Student: The target is a DUF3224 domain-containing protein from Actinomycetes.

Target sequence: MTNTFTMRTWDEKVVSGPEDGPRYAHAHATFTYSGLIEGESACDYLLYYPGEGYTGSPQTAPGFERIEGSVDGRKGSFVIRHDVAYGADGIRGTFTVVEGSGTGELAGLSGTGTIGGVSETVNYTFDHRL

Starting nanobody, numbered sequentially: QVQLQESGGGLVQAGGSLRLSCAASGRTLSIVTMGWFRQAPGKEREFVAAINWSIDITNYADSVKGRFTISRDNAKNTVYLQMNSLKPEDTAVYYCAASTTAPFRGPYEYWGQGTQVTVSS

Computed backbone of the complex, before any changes:
Amino acid sequence: MTNTFTMRTWDEKVVSGPEDGPRYAHAHATFTYSGLIEGESACDYLLYYPGEGYTGSPQTAPGFERIEGSVDGRKGSFVIRHDVAYGADGIRGTFTVVEGSGTGELAGLSGTGTIGGVSETVNYTFDHRL
Amino acid sequence: QVQLQESGGGLVQAGGSLRLSCAASGRTLSIVTMGWFRQAPGKEREFVAAINWSIDITNYADSVKGRFTISRDNAKNTVYLQMNSLKPEDTAVYYCAASTTAPFRGPYEYWGQGTQVTVSS
């Protein structure tokens, strides 16, 4: 079983700071999940670009993502909080299920996971409890 | 290790159209995102549009939505910017850029030399 999510849309705008300097951007993204998690999601990130302009520097992208579908065959929705950053090898980070966010068969869902990847398809791990 | 060459700039009347091209060479398999930026005299460089190298997921600046379209031809290692309904405010040097790590607004490691677009009223 390969645990991945794939980007479907990405709408990003600078919300504070100059376009070619240190700035924050809001990104609204949608993803499709496969593997342990199956379904569709919407995620809102706040991206930090610490360097000047659009040239390379590490950046952080905390965010919240609502996922609707299933976890290990149990249906519902839930929210995860991301703690992610870009590095030399793409995006890396962790996430935690927001307490109390699970619905349907996912009521009471808790857990944590990791993400990593370079392109529009990202690998994840998810260690969950119901 | 990635080289970018823009073409297609020029002088056009307001309301007109231009199509910019950006040919990539070198280690093109490492590209994740291609983008277009512009810089008018005395202004900061600003994002215009970006496209994922592998699939047709795009992002546009609000100022160009509905008028500009970014597209790609991976067989030619080329990205295009179709610019319609041009306004004098679109006058700028347009730069092609490539990222090997990030989806759309940065960071971009590789840049072309720029091509001038001038929109007369």

Tutor: All structures and binding effects discussed here are computed predictions, not measurements.

Student: What does p.Phe104Met do in the binder's CDR3?

Tutor: Predicted binding is stronger, making this the current lead. Phenylalanine lay against target Met7 and Trp10. Methionine keeps Trp10 and adds a backbone hydrogen bond to target Glu12, perhaps because a flexible side chain lets the loop settle.

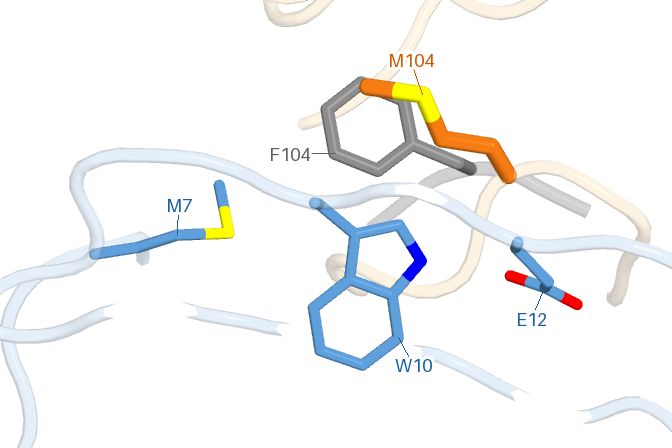
Binder p.Phe104Met near target Met7, Trp10 and Glu12, with the old side chain gray, the new one orange and target residues blue. Here and below, any dashes link polar atoms that lie close in one sampled model; only those that persist from model to model count as bonds in the text.

Student: And p.Pro107Tyr, in the same loop?

Tutor: It ranks far worse. Proline rested along the target loop from Thr55 to Pro58, and the variant has no reliable placement. In this background, the larger ring may not fit.

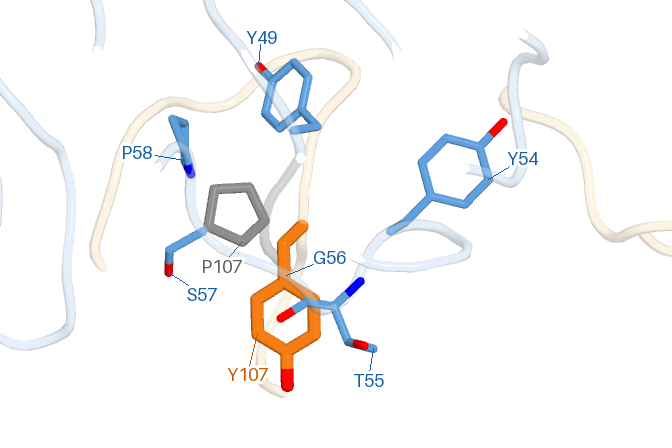
Binder p.Pro107Tyr overlaid on the earlier pose, near target Tyr54, Thr55 and Pro58.

Student: What about its neighbor, p.Tyr108Ala?

Tutor: The calculation heavily disfavors it, leaving the pose uncertain. Tyrosine made a backbone-to-backbone hydrogen bond with target Tyr54. Alanine could too, so that contact doesn't explain the loss; the ring might support CDR3's shape.

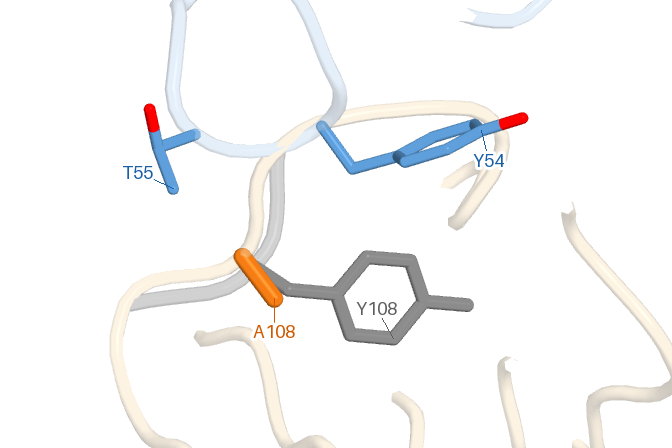
Binder p.Tyr108Ala overlaid on the earlier pose, near target Tyr54 and Thr55.

Student: How does p.Arg105Ala fare in CDR3?

Tutor: It ranks lower, with no dependable pose. Arginine formed a salt bridge with target Glu19 and hydrogen bonds with Glu12 and Arg23. Alanine lacks the reach and positive charge that probably suit this acidic patch.

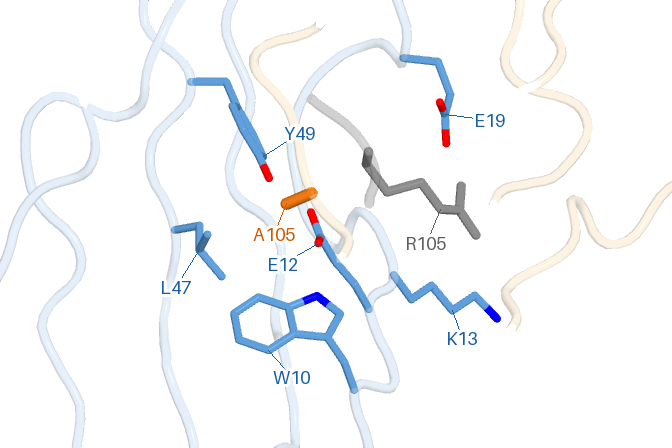
Binder p.Arg105Ala overlaid on the earlier pose, near target Glu12 and Glu19.

Student: What happens with p.Ile57Ser in CDR2?

Tutor: This ranks better and joins the current lead. Isoleucine lay along the target strand from Met7 to Trp10. Serine touches only Trp10 but hydrogen-bonds to its backbone, so a small polar group seems to suit this strand.

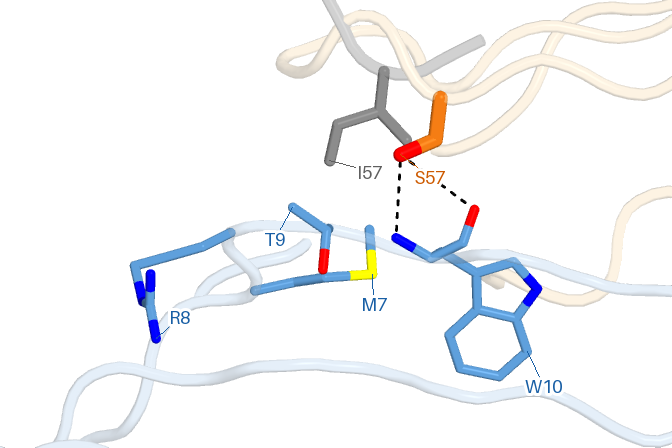
Binder p.Ile57Ser beside target Met7, Arg8, Thr9 and Trp10.

Student: Suppose p.Ile55Ser in CDR2 accompanies p.Met104Leu and p.Arg105Ser?

Tutor: Predicted binding is much weaker. Binder position 55 trades broad contact with that target strand for a hydrogen bond and contact at Arg8. Leucine keeps methionine's contacts, while position 105 loses the salt bridge to target Glu19. Either loss could matter, but this trial cannot separate them.

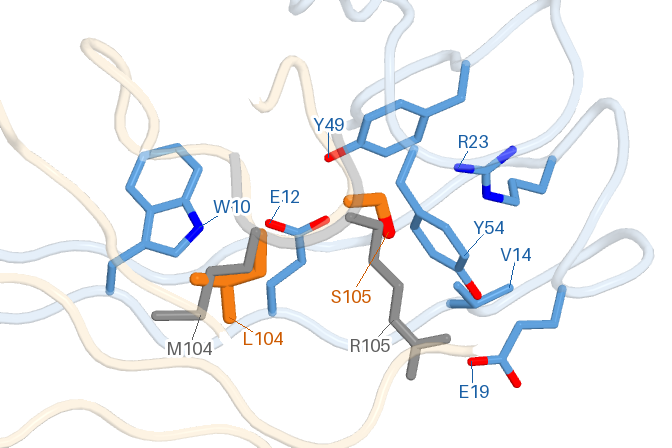
Binder p.Arg105Ser and p.Met104Leu near target Trp10, Glu12, Glu19 and Tyr49.

Student: What does p.Pro107Tyr do now that the binder has Ser57?

Tutor: Again it ranks far lower. Proline here touches target Gln59, and the tyrosine variant cannot be placed reliably. The CDR2 change evidently isn't enough to accommodate it.

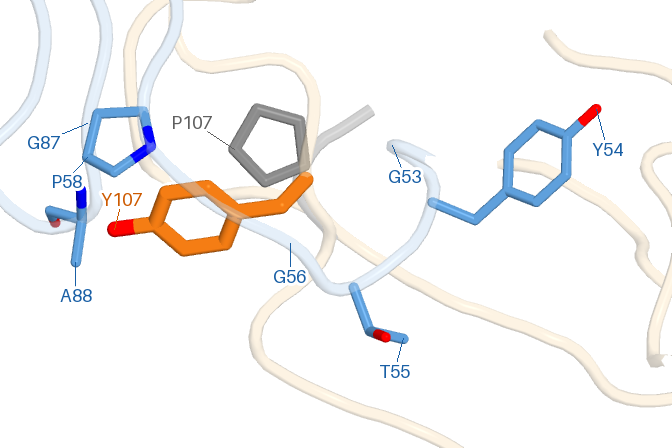
Binder p.Pro107Tyr overlaid on the earlier pose, near target Tyr54, Pro58 and Ala88.

Student: And p.Ser57Gly, p.Arg105Glu and p.Tyr108Phe together?

Tutor: They are strongly disfavored by the calculation, and the pose is unresolved. Glycine removes the hydroxyl available to target Trp10, glutamate puts negative charge where arginine paired with target Glu19, and phenylalanine drops a hydroxyl. Repulsion is plausible, but no change is isolated.

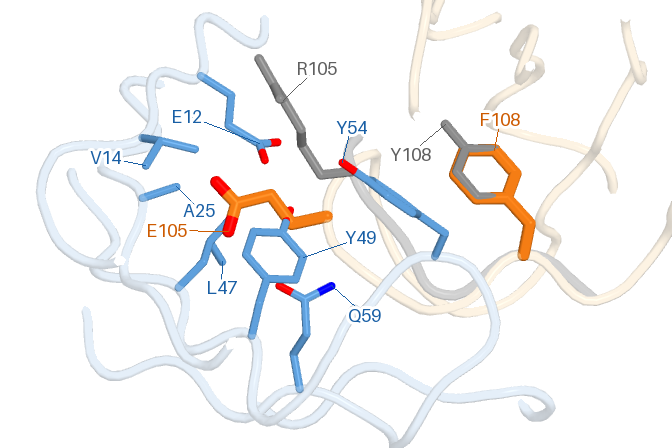
Binder p.Arg105Glu and p.Tyr108Phe overlaid on the earlier pose, near target Glu12, Tyr49 and Tyr54.

Student: How about p.Pro107Lys?

Tutor: It ranks much worse, so the current lead stands. No credible pose replaces proline's contact with target Gln59. Like tyrosine, lysine gives up proline's backbone constraint, which this version of CDR3 may need.

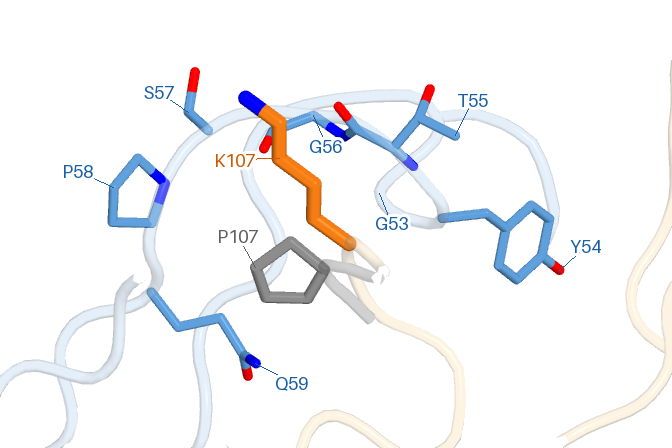
Binder p.Pro107Lys overlaid on the earlier pose, near target Tyr54, Pro58 and Gln59.

Student: What of CDR3's other proline, with p.Pro103Gly?

Tutor: The calculation favors it, and it carries forward. Proline sat against target Trp10, Leu47, Tyr49 and Tyr86, whereas glycine only grazes the surface. Those losses don't explain the gain. The loop may adjust, since binder Thr101 reaches target Pro58 and binder Arg105 regains target Glu12.

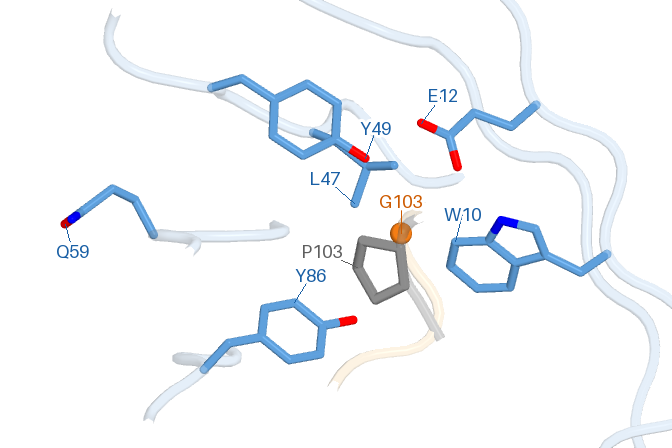
Binder p.Pro103Gly among target Trp10, Leu47, Tyr49 and Tyr86.

Student: What follows from p.Asn52Arg in CDR2 with p.Ala102Trp and p.Pro107Tyr in CDR3?

Tutor: Predicted binding is stronger, and all three enter the current lead. Arginine turns asparagine's hydrogen bond with target Glu120 into a salt bridge. Alanine touched target Met7 and Trp10; tryptophan extends into a hydrophobic pocket including Phe31, Tyr86, Ile91 and Val122, and hydrogen-bonds to Ser119's backbone.

Tyrosine follows much the same target loop as proline, adding a hydrogen bond to Gly51's backbone. Its partners or binder Gly103 may let it fit, or it may be a cost they outweigh. No single change can take the credit.

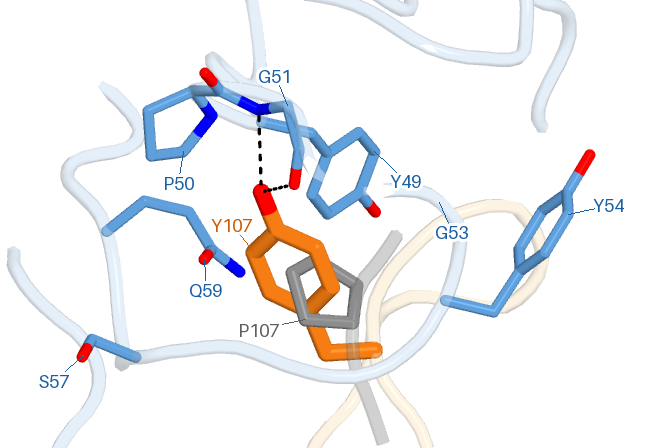
Binder p.Pro107Tyr near target Tyr49, Pro50, Gly51 and Tyr54.

Student: Then p.Asn59Ala, just past CDR2, with p.Tyr107Phe and p.Tyr108Asp?

Tutor: That combination ranks far lower. Alanine loses asparagine's hydrogen bond to the backbone of target Glu12. Phenylalanine loses the bond to target Gly51 and only skims that loop. Aspartate bonds to target Ser57, but the backbone pairing with Tyr54 disappears. These losses may add up.

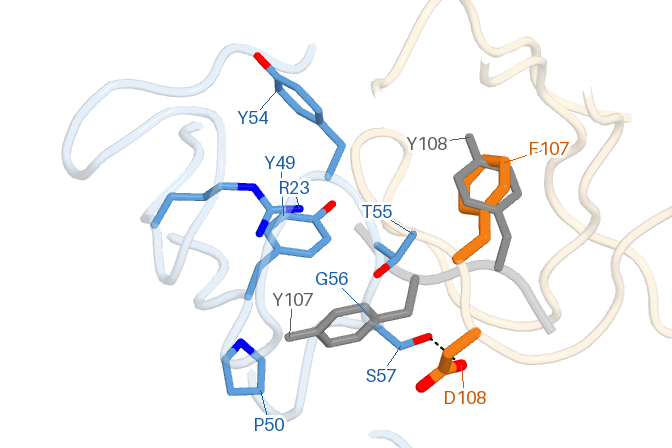
Binder p.Tyr107Phe and p.Tyr108Asp near target Tyr49, Tyr54, Gly56 and Ser57.

Student: What does p.Val32Leu do in CDR1?

Tutor: The ranking is essentially unchanged, so the current lead keeps valine. Contact shifts from target Glu120 to Ser119, apparently an even exchange.

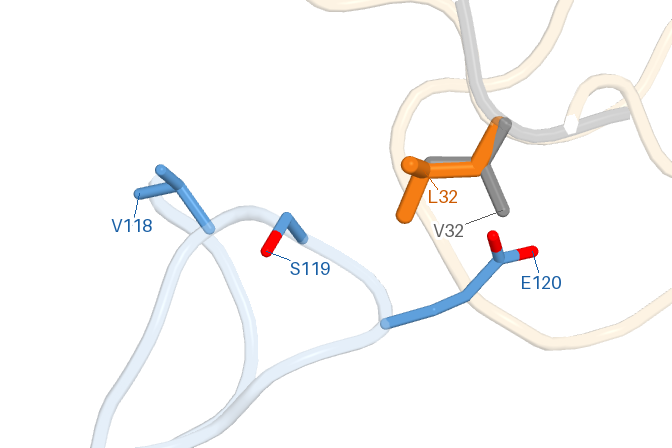
Binder p.Val32Leu beside target Val118, Ser119 and Glu120.

Student: And p.Val32Leu paired with p.Gly103Pro?

Tutor: The pair ranks higher and is kept. Leucine now touches both target Ser119 and Glu120. Where glycine made glancing contact, proline nestles against target Leu47, Tyr49, Pro58 and Tyr86. Since leucine alone was neutral, proline probably contributes, alone or jointly. Glycine was favored earlier, so the preference seems to depend on surrounding residues.

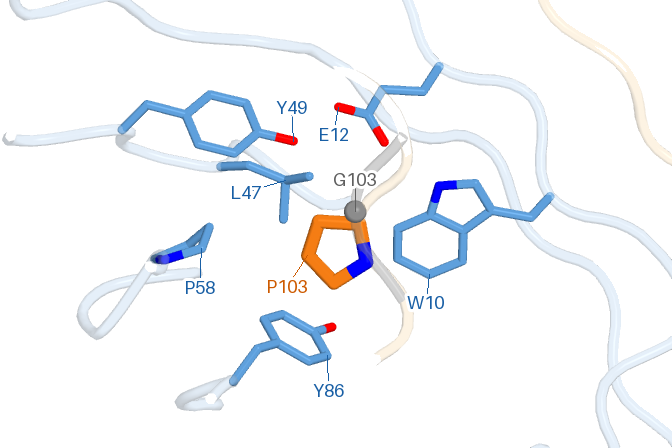
Binder p.Gly103Pro among target Leu47, Tyr49, Pro58 and Tyr86.

Student: What about p.Leu32Asn, p.Trp102Thr and p.Arg105Ile?

Tutor: Predicted binding is far weaker, with no trustworthy pose. Leucine touched target Ser119 and Glu120, tryptophan filled the hydrophobic pocket, and arginine lay against target Glu12. Threonine probably leaves that pocket underfilled, though polar asparagine and uncharged isoleucine may share the blame.

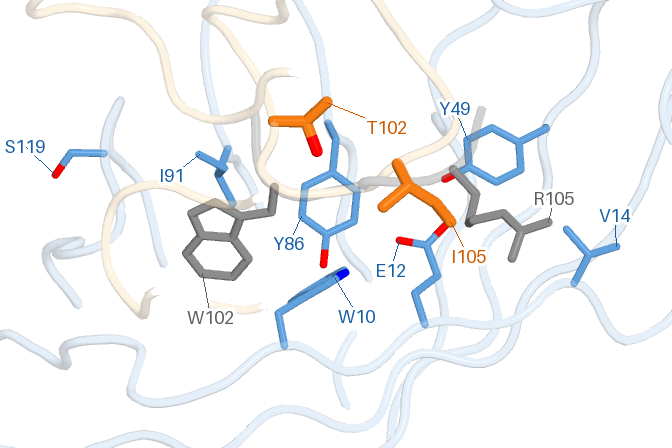
Binder p.Trp102Thr and p.Arg105Ile overlaid on the earlier pose, near target Trp10, Glu12, Tyr86 and Ile91.

Student: Which design ranks highest overall?

Tutor: The one carrying p.Val32Leu, p.Asn52Arg, p.Ile57Ser, p.Ala102Trp, p.Phe104Met and p.Pro107Tyr, with Pro103 restored. It ranks far above the start, and its predicted interface is confident.

Final sequence: QVQLQESGGGLVQAGGSLRLSCAASGRTLSILTMGWFRQAPGKEREFVAAIRWSIDSTNYADSVKGRFTISRDNAKNTVYLQMNSLKPEDTAVYYCAASTTWPMRGYYEYWGQGTQVTVSS

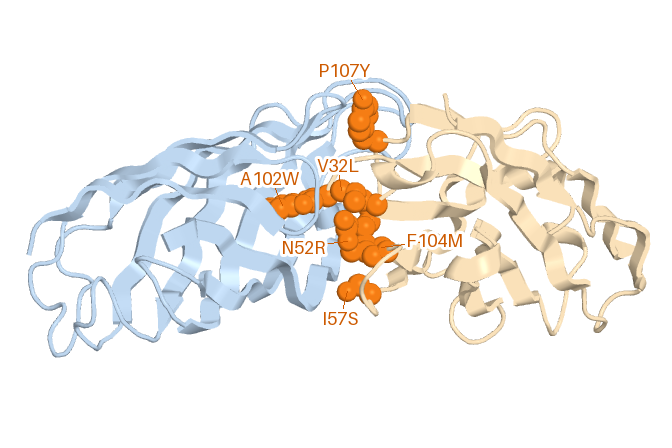
The final complex, with the target pale blue, the binder pale orange and side chains differing from the start as orange spheres.

Student: So what does this target want from a binder?

Tutor: The predictions favor an interface centered on CDR3. Binder Trp102 supplies a large aromatic for the pocket around target Trp10, Phe31 and Ile91. Pro103 beside it meets target Leu47, Tyr49 and Tyr86, flexible Met104 covers target Trp10, and positive Arg105 faces target Glu12. Binder Tyr108 pairs its backbone with target Tyr54, which also touches framework Phe37, Phe47 and Trp111.

Around CDR2, they favor a small hydroxyl at binder position 57, in a design where Asn59 also hydrogen-bonds to the target backbone and Arg52 pairs with target Glu120. Support for Arg52, Trp102 and Asn59 comes only from combined changes.

The calculations argue against replacing binder Arg105 or Tyr108, and against shrinking Trp102. Positions 103 and 107 need judging in context: Tyr107 is favored only in a design that also has Arg52 and Trp102.